The binder covers a surface built mostly from strands of the target, a bacterial integron gene cassette protein, where hydrophobic side chains lie among charged ones. The binder is a nanobody, numbered sequentially along its chain rather than by an antibody scheme. Every structure and outcome here is computed, not measured.

Target: MAKKTTAAHLVKQGMTILVDSLRWVVLESLYDLHGNGPNQPRQIIICDAHPDRAKETGVYMRGVHFSFETSAIVELGE

Starting binder, our first running best: QVQLVESGGGLVQAGGSLRLSCAASGSLPNVVSRGWYRQAPGKQRELVATIKDDGSLEYADSVKGRFTISRDNAKNTVYLQMNSLKPEDTAVYYCRHLQKRPNVDIYYWGQGTQVTVSS

Modelled complex:
């Protein structure tokens, strides 16, 4: 199957993204103009571990923040 | 997969001391900064102290000389020793780990622990 991707600034609440081949559920997606220094914008994507992954591993991580360059390619999951 | 758990908060009289701990349930590669932040009601979350992987330290001006950050790499634990506590230190204290990756920075936060300093 072909990988499904999008730009970080297009990631929205409710999507599932893959980071380190692990599934994360997006709770918020926020633009931060100064996220990496003055006029160095970042997309801040706030996630919980996907319920299926958390149930399987027993780890219920919440509120993990990802800071991407706004045009960075983000892989989507189911 | 890593979970951060804070402990050591509570109610203390002004002038007292508390020691906060933040234990990670596993190791994370490429963690460049570990630290403590706090948030009082109606205020923005603010930096309290950080310790970088190279050993460099940063403290908020309001806590310099009173708070000390340290870590135990073998236990994946970071500590905040808080001395000479003031009512102004009342807040929820959060542990944070910053992991840097080639195309993403990952901020891991704990659930927070309440510190209340009575006069």
């Amino acid at each position: 199957m072909a990988k499904k991707t999008t730009a970080a600034h297009l990631v929205k609440q409710g999507m599932t993204i893959l980071v380190d081949s692990l599934r994360w559920v997006v709770l918020e997606s926020l633009y931060d103009l100064h996220g990496n220094g003055p006029n160095q914008p970042r997309q801040i994507i706030i996630c919980d571990a996907h319920p299926d992954r958390a149930k399987e591993t027993g780890v219920y991580m919440r509120g993990v923040h990802f800071s991407f360059e706004t045009s960075a390619i983000v892989e989507l999951g189911e | 997969q890593v979970q951060l758990v804070e402990s050591g908060g509570g109610l203390v009289q002004a002038g007292g001391s508390l020691r906060l701990s933040c234990a990670a349930s596993g190791s994370l590669p490429n963690v460049v900064s570990r630290g403590w932040y706090r948030q009082a009601p109606g205020k923005q979350r603010e930096l309290v102290a950080t310790i970088k992987d190279d050993g460099s330290l940063e403290y908020a001006d309001s806590v310099k000389g009173r708070f000390t950050i340290s870590r135990d790499n073998a236990k994946n634990t970071v500590y905040l020793q808080m001395n000479s506590l003031k009512p102004e230190d009342t807040a929820v204290y959060y542990c944070r780990h910053l992991q840097k990756r080639p195309n993403v920075d990952i901020y891991y936060w704990g659930q927070g622990t309440q510190v209340t300093v009575s006069s």

Problem. Binder Tyr108, in the CDR3 loop, rests against target Met61 and Val64. Is predicted binding weaker or stronger with Y108P?

Solution. Weaker, and the binder cannot be placed with confidence. Proline lacks tyrosine's broad ring and restricts the backbone, probably suiting this hydrophobic patch poorly.

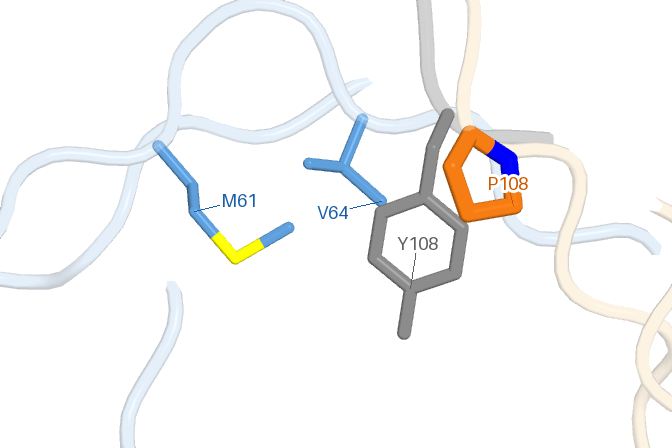
Y108P beside target Met61 and Val64, with the old side chain gray, the new one orange and target residues blue. In every panel, a dashed line is a polar contact in that particular model; the description keeps to bonds found in a majority of the models.

Problem. In CDR3, Arg101 forms a salt bridge with target Asp20, while Tyr107 lies against target His65 and pairs with it backbone to backbone. Do R101Y and Y107N help or harm predicted binding?

Solution. They harm it, leaving the pose uncertain. Losing the charge, the ring or both could be responsible.

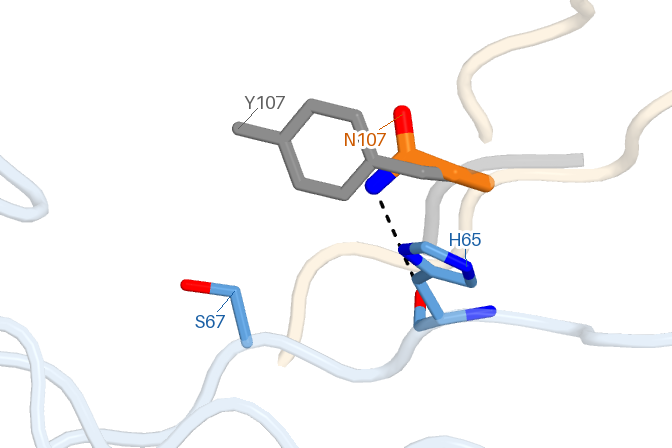
Y107N near target His65 and Ser67.

Problem. CDR3's Val104 nestles against target Phe66 and Phe68. Does V104N favor or disfavor modelled binding?

Solution. It disfavors binding, and no reliable pose emerges. A polar amide presumably makes a poor neighbor for two oily rings.

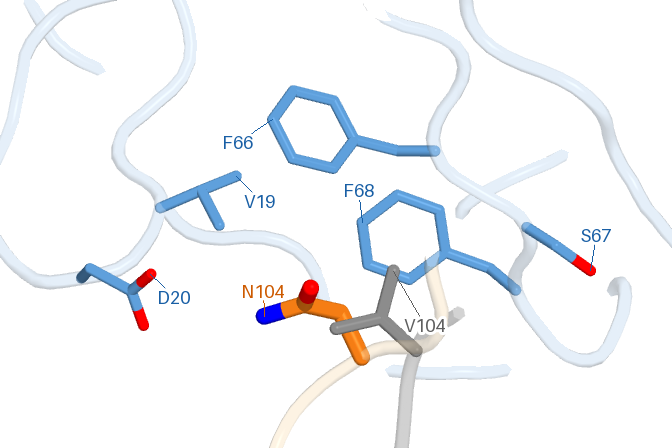
V104N near target Phe66 and Phe68.

Problem. Neither Asp53 in CDR2 nor Leu98 in CDR3 steadily touches the target. Do D53I and L98H make a better predicted binder?

Solution. Yes, far better, and both enter the running best. Neither new residue makes steady contact, but binder Arg101 now also leans on target Asp20, and binder Lys100 approaches the like-charged target Arg42. The benefit may be indirect, through loop shape, and neither mutation can be credited alone.

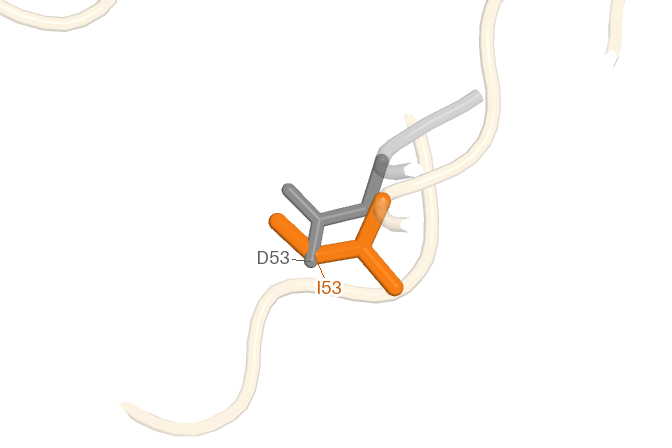
D53I, with no target residue close enough to draw.

Problem. Binder Arg101 pairs with target Asp20. CDR3's Asp105 forms a salt bridge with target Arg42 and a backbone hydrogen bond with target Ser67. Do R101K and D105N reduce predicted affinity?

Solution. Yes, sharply. Lys101 keeps its bridge and Asn105 its backbone bond, but the bridge to Arg42 disappears, as does Lys100's approach to it. The missing negative charge is the likely cost, though lysine may contribute.

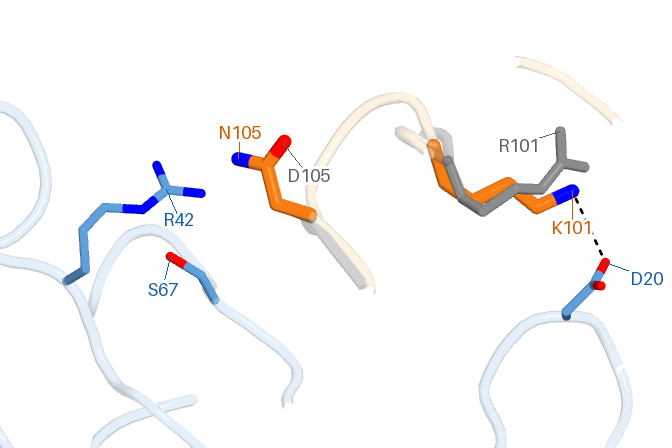
D105N and R101K with target Asp20, Arg42 and Ser67.

Problem. In CDR3, Asn103 grazes target Ser67, Phe68 and Ala72, Asp105 holds target Arg42 and Ser67, and Ile106 rests on target Phe66. Is predicted binding weaker or stronger with N103D, D105Y and I106P?

Solution. Much weaker, with no dependable placement. The salt bridge is forfeited, and proline may also distort the loop.

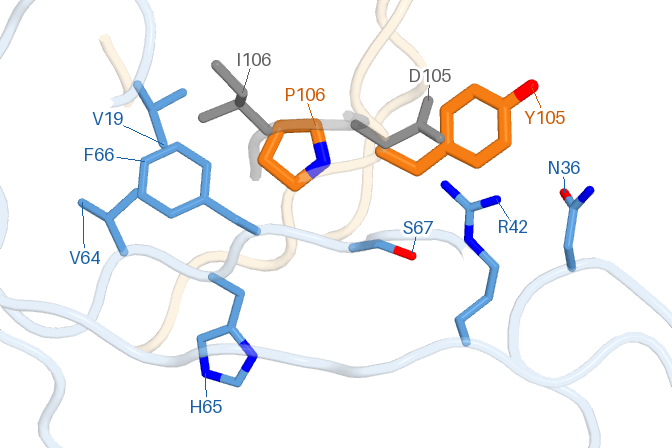
D105Y and I106P near target Arg42, Phe66 and Ser67.

Problem. CDR2's Leu57 has no steady target contact, and CDR3's Lys100 sits near target Arg42. Do L57I and K100R help or harm predicted binding?

Solution. Neither, really, so they are not kept. The like-charge encounter ends, but neither new residue engages the target, and both swaps are chemically conservative.

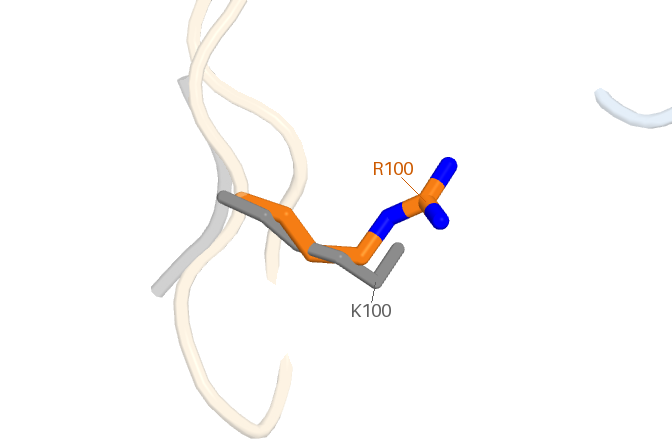
K100R, with no target residue within drawing range.

Problem. Binder Asp105 bonds with target Arg42 and Ser67. Does D105T favor or disfavor modelled binding?

Solution. It strongly disfavors binding, and the pose becomes unreliable. This mutation comes alone, so Asp105 itself matters, probably because a neutral side chain cannot balance arginine's charge.

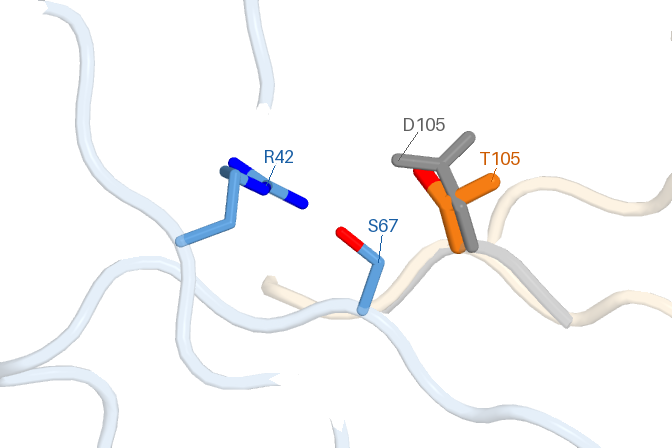
D105T beside target Arg42 and Ser67.

Problem. CDR3's Gln99 makes no steady target contact. Does Q99E reduce predicted affinity?

Solution. No, it raises it, and Q99E joins the running best. Glu99 makes no steady contact either, and binder Arg101 lies less snugly against target Asp20 while keeping its bridge. The contacts do not explain this gain.

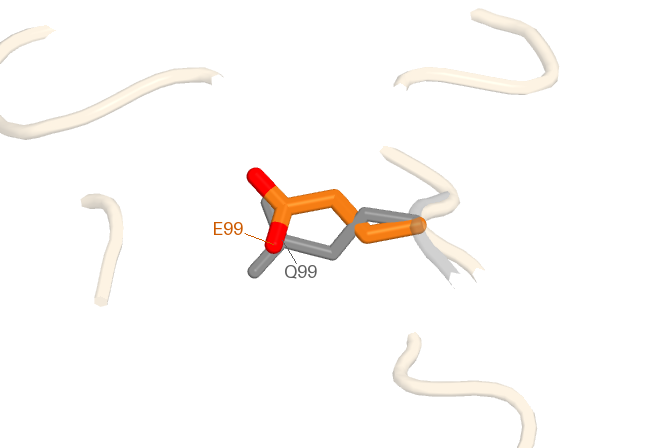
Q99E, too far from the target for any of its residues to appear.

Problem. Binder Asp105 holds target Arg42 and Ser67, Ile106 meets target Phe66, and Tyr108 covers target Met61 and Val64. Do D105I, I106A and Y108S make a better predicted binder?

Solution. No, a far poorer one, without a trustworthy pose. Removing the charge while shrinking two hydrophobic contacts probably leaves too little grip.

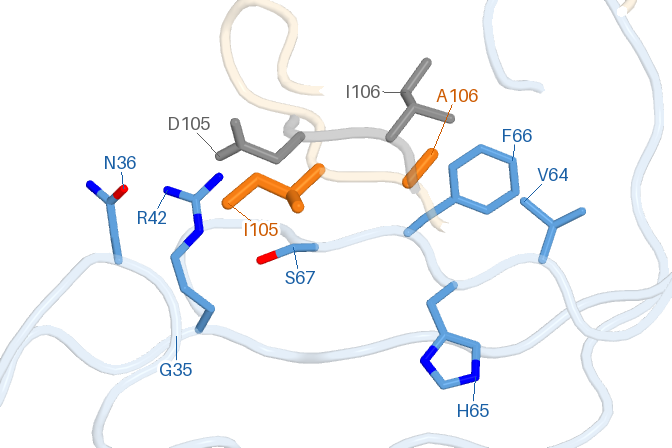
D105I and I106A near target Arg42 and Phe66.

Problem. Binder Tyr108 lies on target Met61 and Val64. Is predicted binding weaker or stronger with Y108L?

Solution. Weaker. Leucine reaches both partners, but framework Gln1 loses its hydrogen bond to target Arg53. Hydrophobicity alone seems insufficient, so tyrosine's size and flat shape may matter.

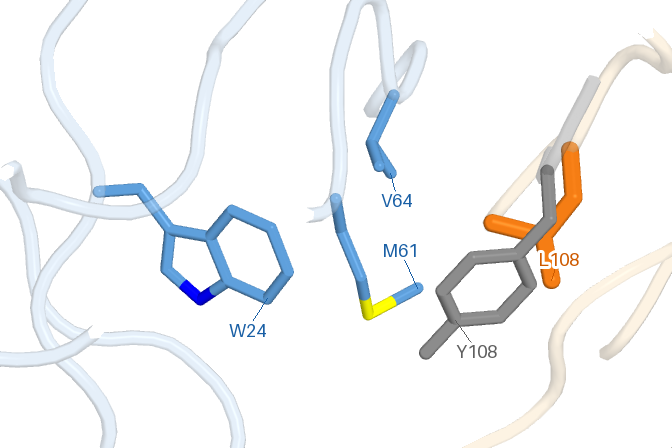
Y108L beside target Trp24, Met61 and Val64.

Problem. Binder Arg101 bridges to target Asp20, and Ile106 sits against target Phe66. Do R101K and I106L help or harm predicted binding?

Solution. They harm it greatly, and the binder's position is in doubt. Charge and hydrophobicity are preserved, suggesting that exact shape matters at one or both sites.

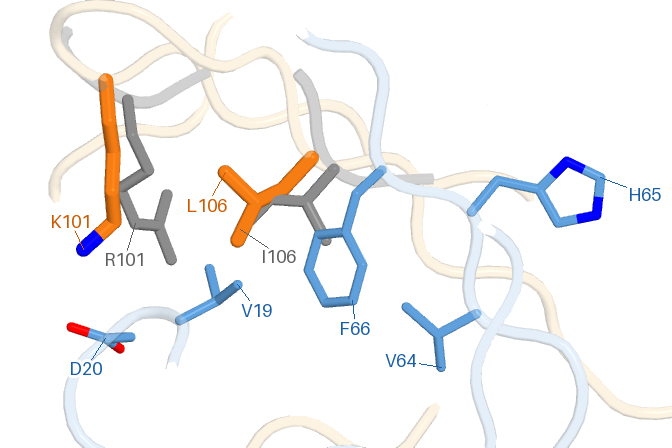
I106L and R101K near target Asp20 and Phe66.

Problem. Binder Arg101 and Asp105 pair with target Asp20 and Arg42, respectively. Do R101F and D105L favor or disfavor modelled binding?

Solution. They heavily disfavor it, and no convincing pose remains. Neither replacement can form a salt bridge, and oily groups probably make poor partners for those target charges.

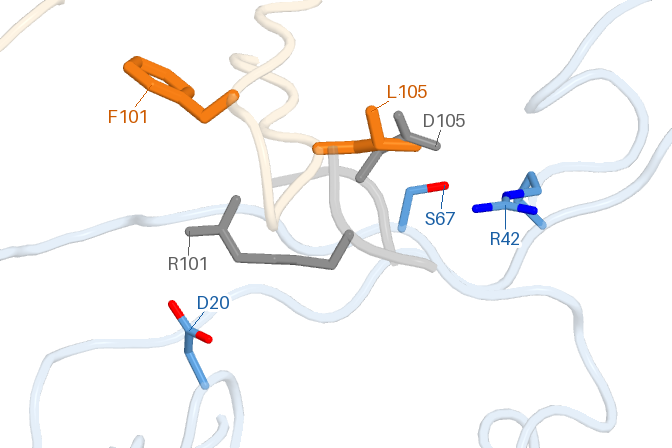
D105L and R101F near target Asp20, Arg42 and Ser67.

Problem. CDR1's Pro29 and CDR2's Leu57 lack steady target contacts, while binder Lys100 lies near target Arg42. Do P29I, L57I and K100R reduce predicted affinity?

Solution. No, they raise it, and all three enter the running best. None touches the target steadily, and the like-charge encounter ends. The latter two made little difference earlier, which points toward P29I, perhaps through CDR1's shape. However, Q99E has arrived since, so the credit is uncertain.

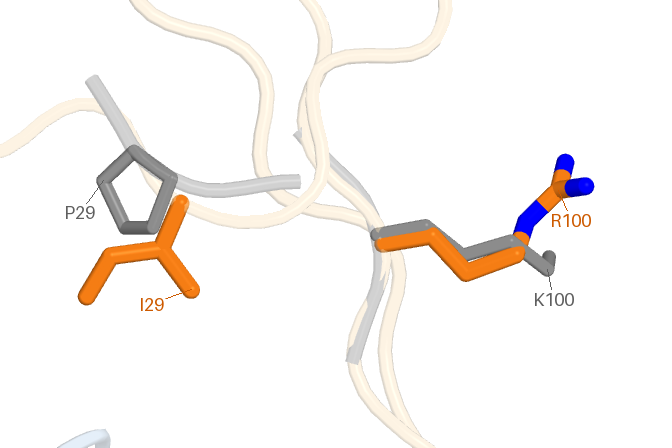
K100R and P29I, with no target residue near enough to show.

Problem. Binder Asn103 now hydrogen-bonds to the backbone of target Ile73. Asp105 holds target Arg42 and Ser67, and Tyr108 covers target Met61 and Val64. Do N103V, D105Q and Y108I make a better predicted binder?

Solution. No, a much poorer one. Val103 only brushes the target, Gln105 lies against Ser67 and keeps the backbone bond but loses the bridge, and Ile108 retains only Met61. All three losses may contribute.

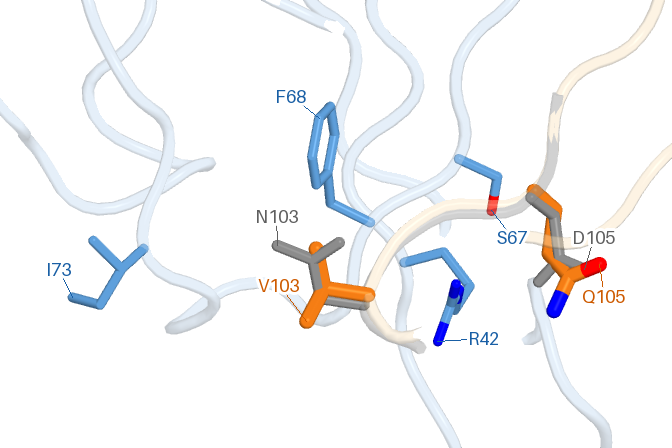
D105Q and N103V near target Arg42, Ser67 and Ile73.

Problem. Binder Asp105, Ile106 and Tyr107 run along target Ser67, Phe66 and His65, with Asp105 also reaching target Arg42. Is predicted binding weaker or stronger with D105R, I106P and Y107H?

Solution. Far weaker, with no secure placement. Arginine would face a like charge, and proline may disrupt the strand-like pairing.

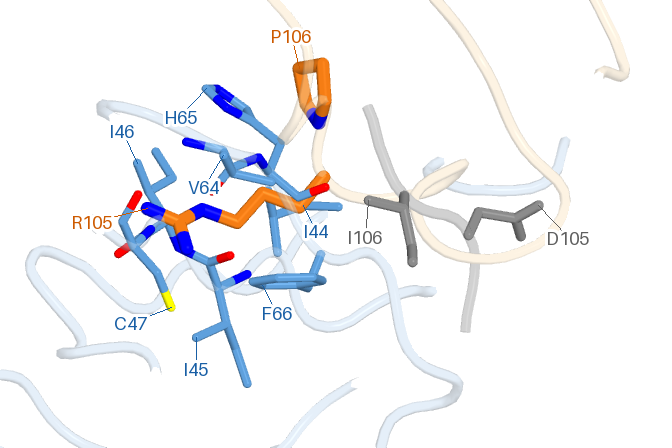
D105R and I106P, laid onto the earlier design's pose, near target Val64, His65 and Phe66.

Problem. Binder Arg101 pairs with target Asp20, and Asn103 bonds to target Ile73. Do R101K and N103G help or harm predicted binding?

Solution. They harm it badly. Lysine keeps the bridge, but glycine loses the hydrogen bond and merely skims the surface. Glycine may loosen the loop, though lysine, present only in much poorer variants, remains a suspect.

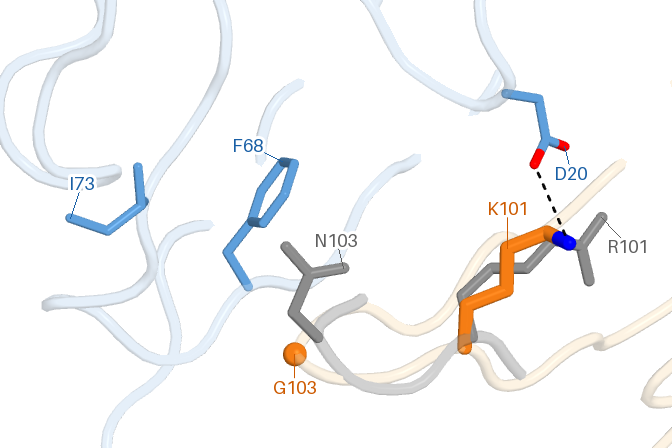
N103G and R101K near target Asp20, Phe68 and Ile73.

Problem. Binder Tyr108 covers target Met61 and Val64. Does Y108R favor or disfavor modelled binding?

Solution. It strongly disfavors binding. Arginine makes only glancing contacts, and framework Gln1 and Gln3 slip off target Met61 and Val59. Binder Trp109 gains a backbone bond to target Gly63, but binder Glu99 nears the like-charged target Asp20. A charge on this hydrophobic patch apparently shifts the interface.

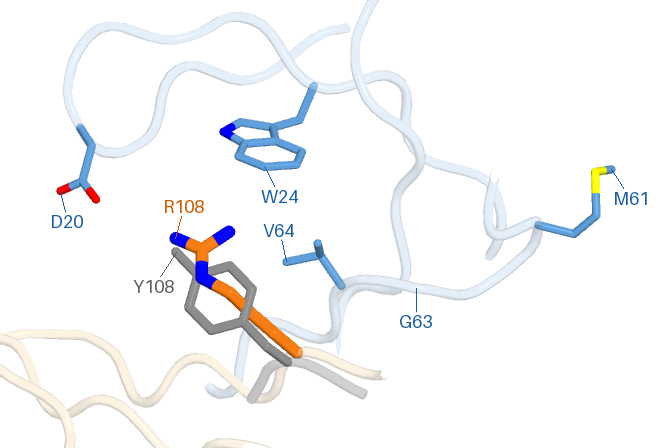
Y108R near target Trp24, Met61 and Val64.

The overall best carries P29I, D53I, L57I, L98H, Q99E and K100R. It is predicted to bind far better than the start, with a confidently modelled interface.

Final binder: QVQLVESGGGLVQAGGSLRLSCAASGSLINVVSRGWYRQAPGKQRELVATIKIDGSIEYADSVKGRFTISRDNAKNTVYLQMNSLKPEDTAVYYCRHHERRPNVDIYYWGQGTQVTVSS

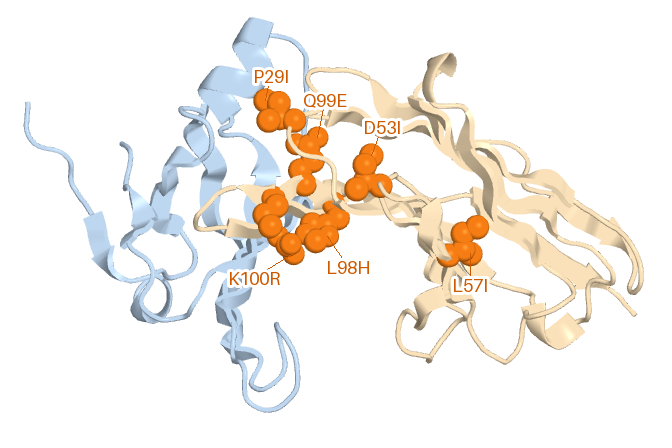
The final complex, with the target pale blue, the binder pale orange and side chains that differ from the start as orange spheres.

The predictions favor a CDR3 that pairs backbone to backbone with target His65 and Ser67. They want aspartate at binder position 105 for target Arg42, a small hydrophobic valine at 104 for target Phe66 and Phe68, and aromatic tyrosine at 108 for target Met61 and Val64. They also favor keeping binder Arg101 for target Asp20, Asn103 for target Ile73, Ile106 for target Phe66 and Tyr107 for target His65, although these were only changed in combination.

By these predictions, avoid neutralizing binder Asp105, placing polar groups on the hydrophobic patches, or putting proline in the contacting stretch. Even conservative swaps there fare poorly. Every predicted gain comes from preserving those residues and changing others that lie outside the direct grip on the target.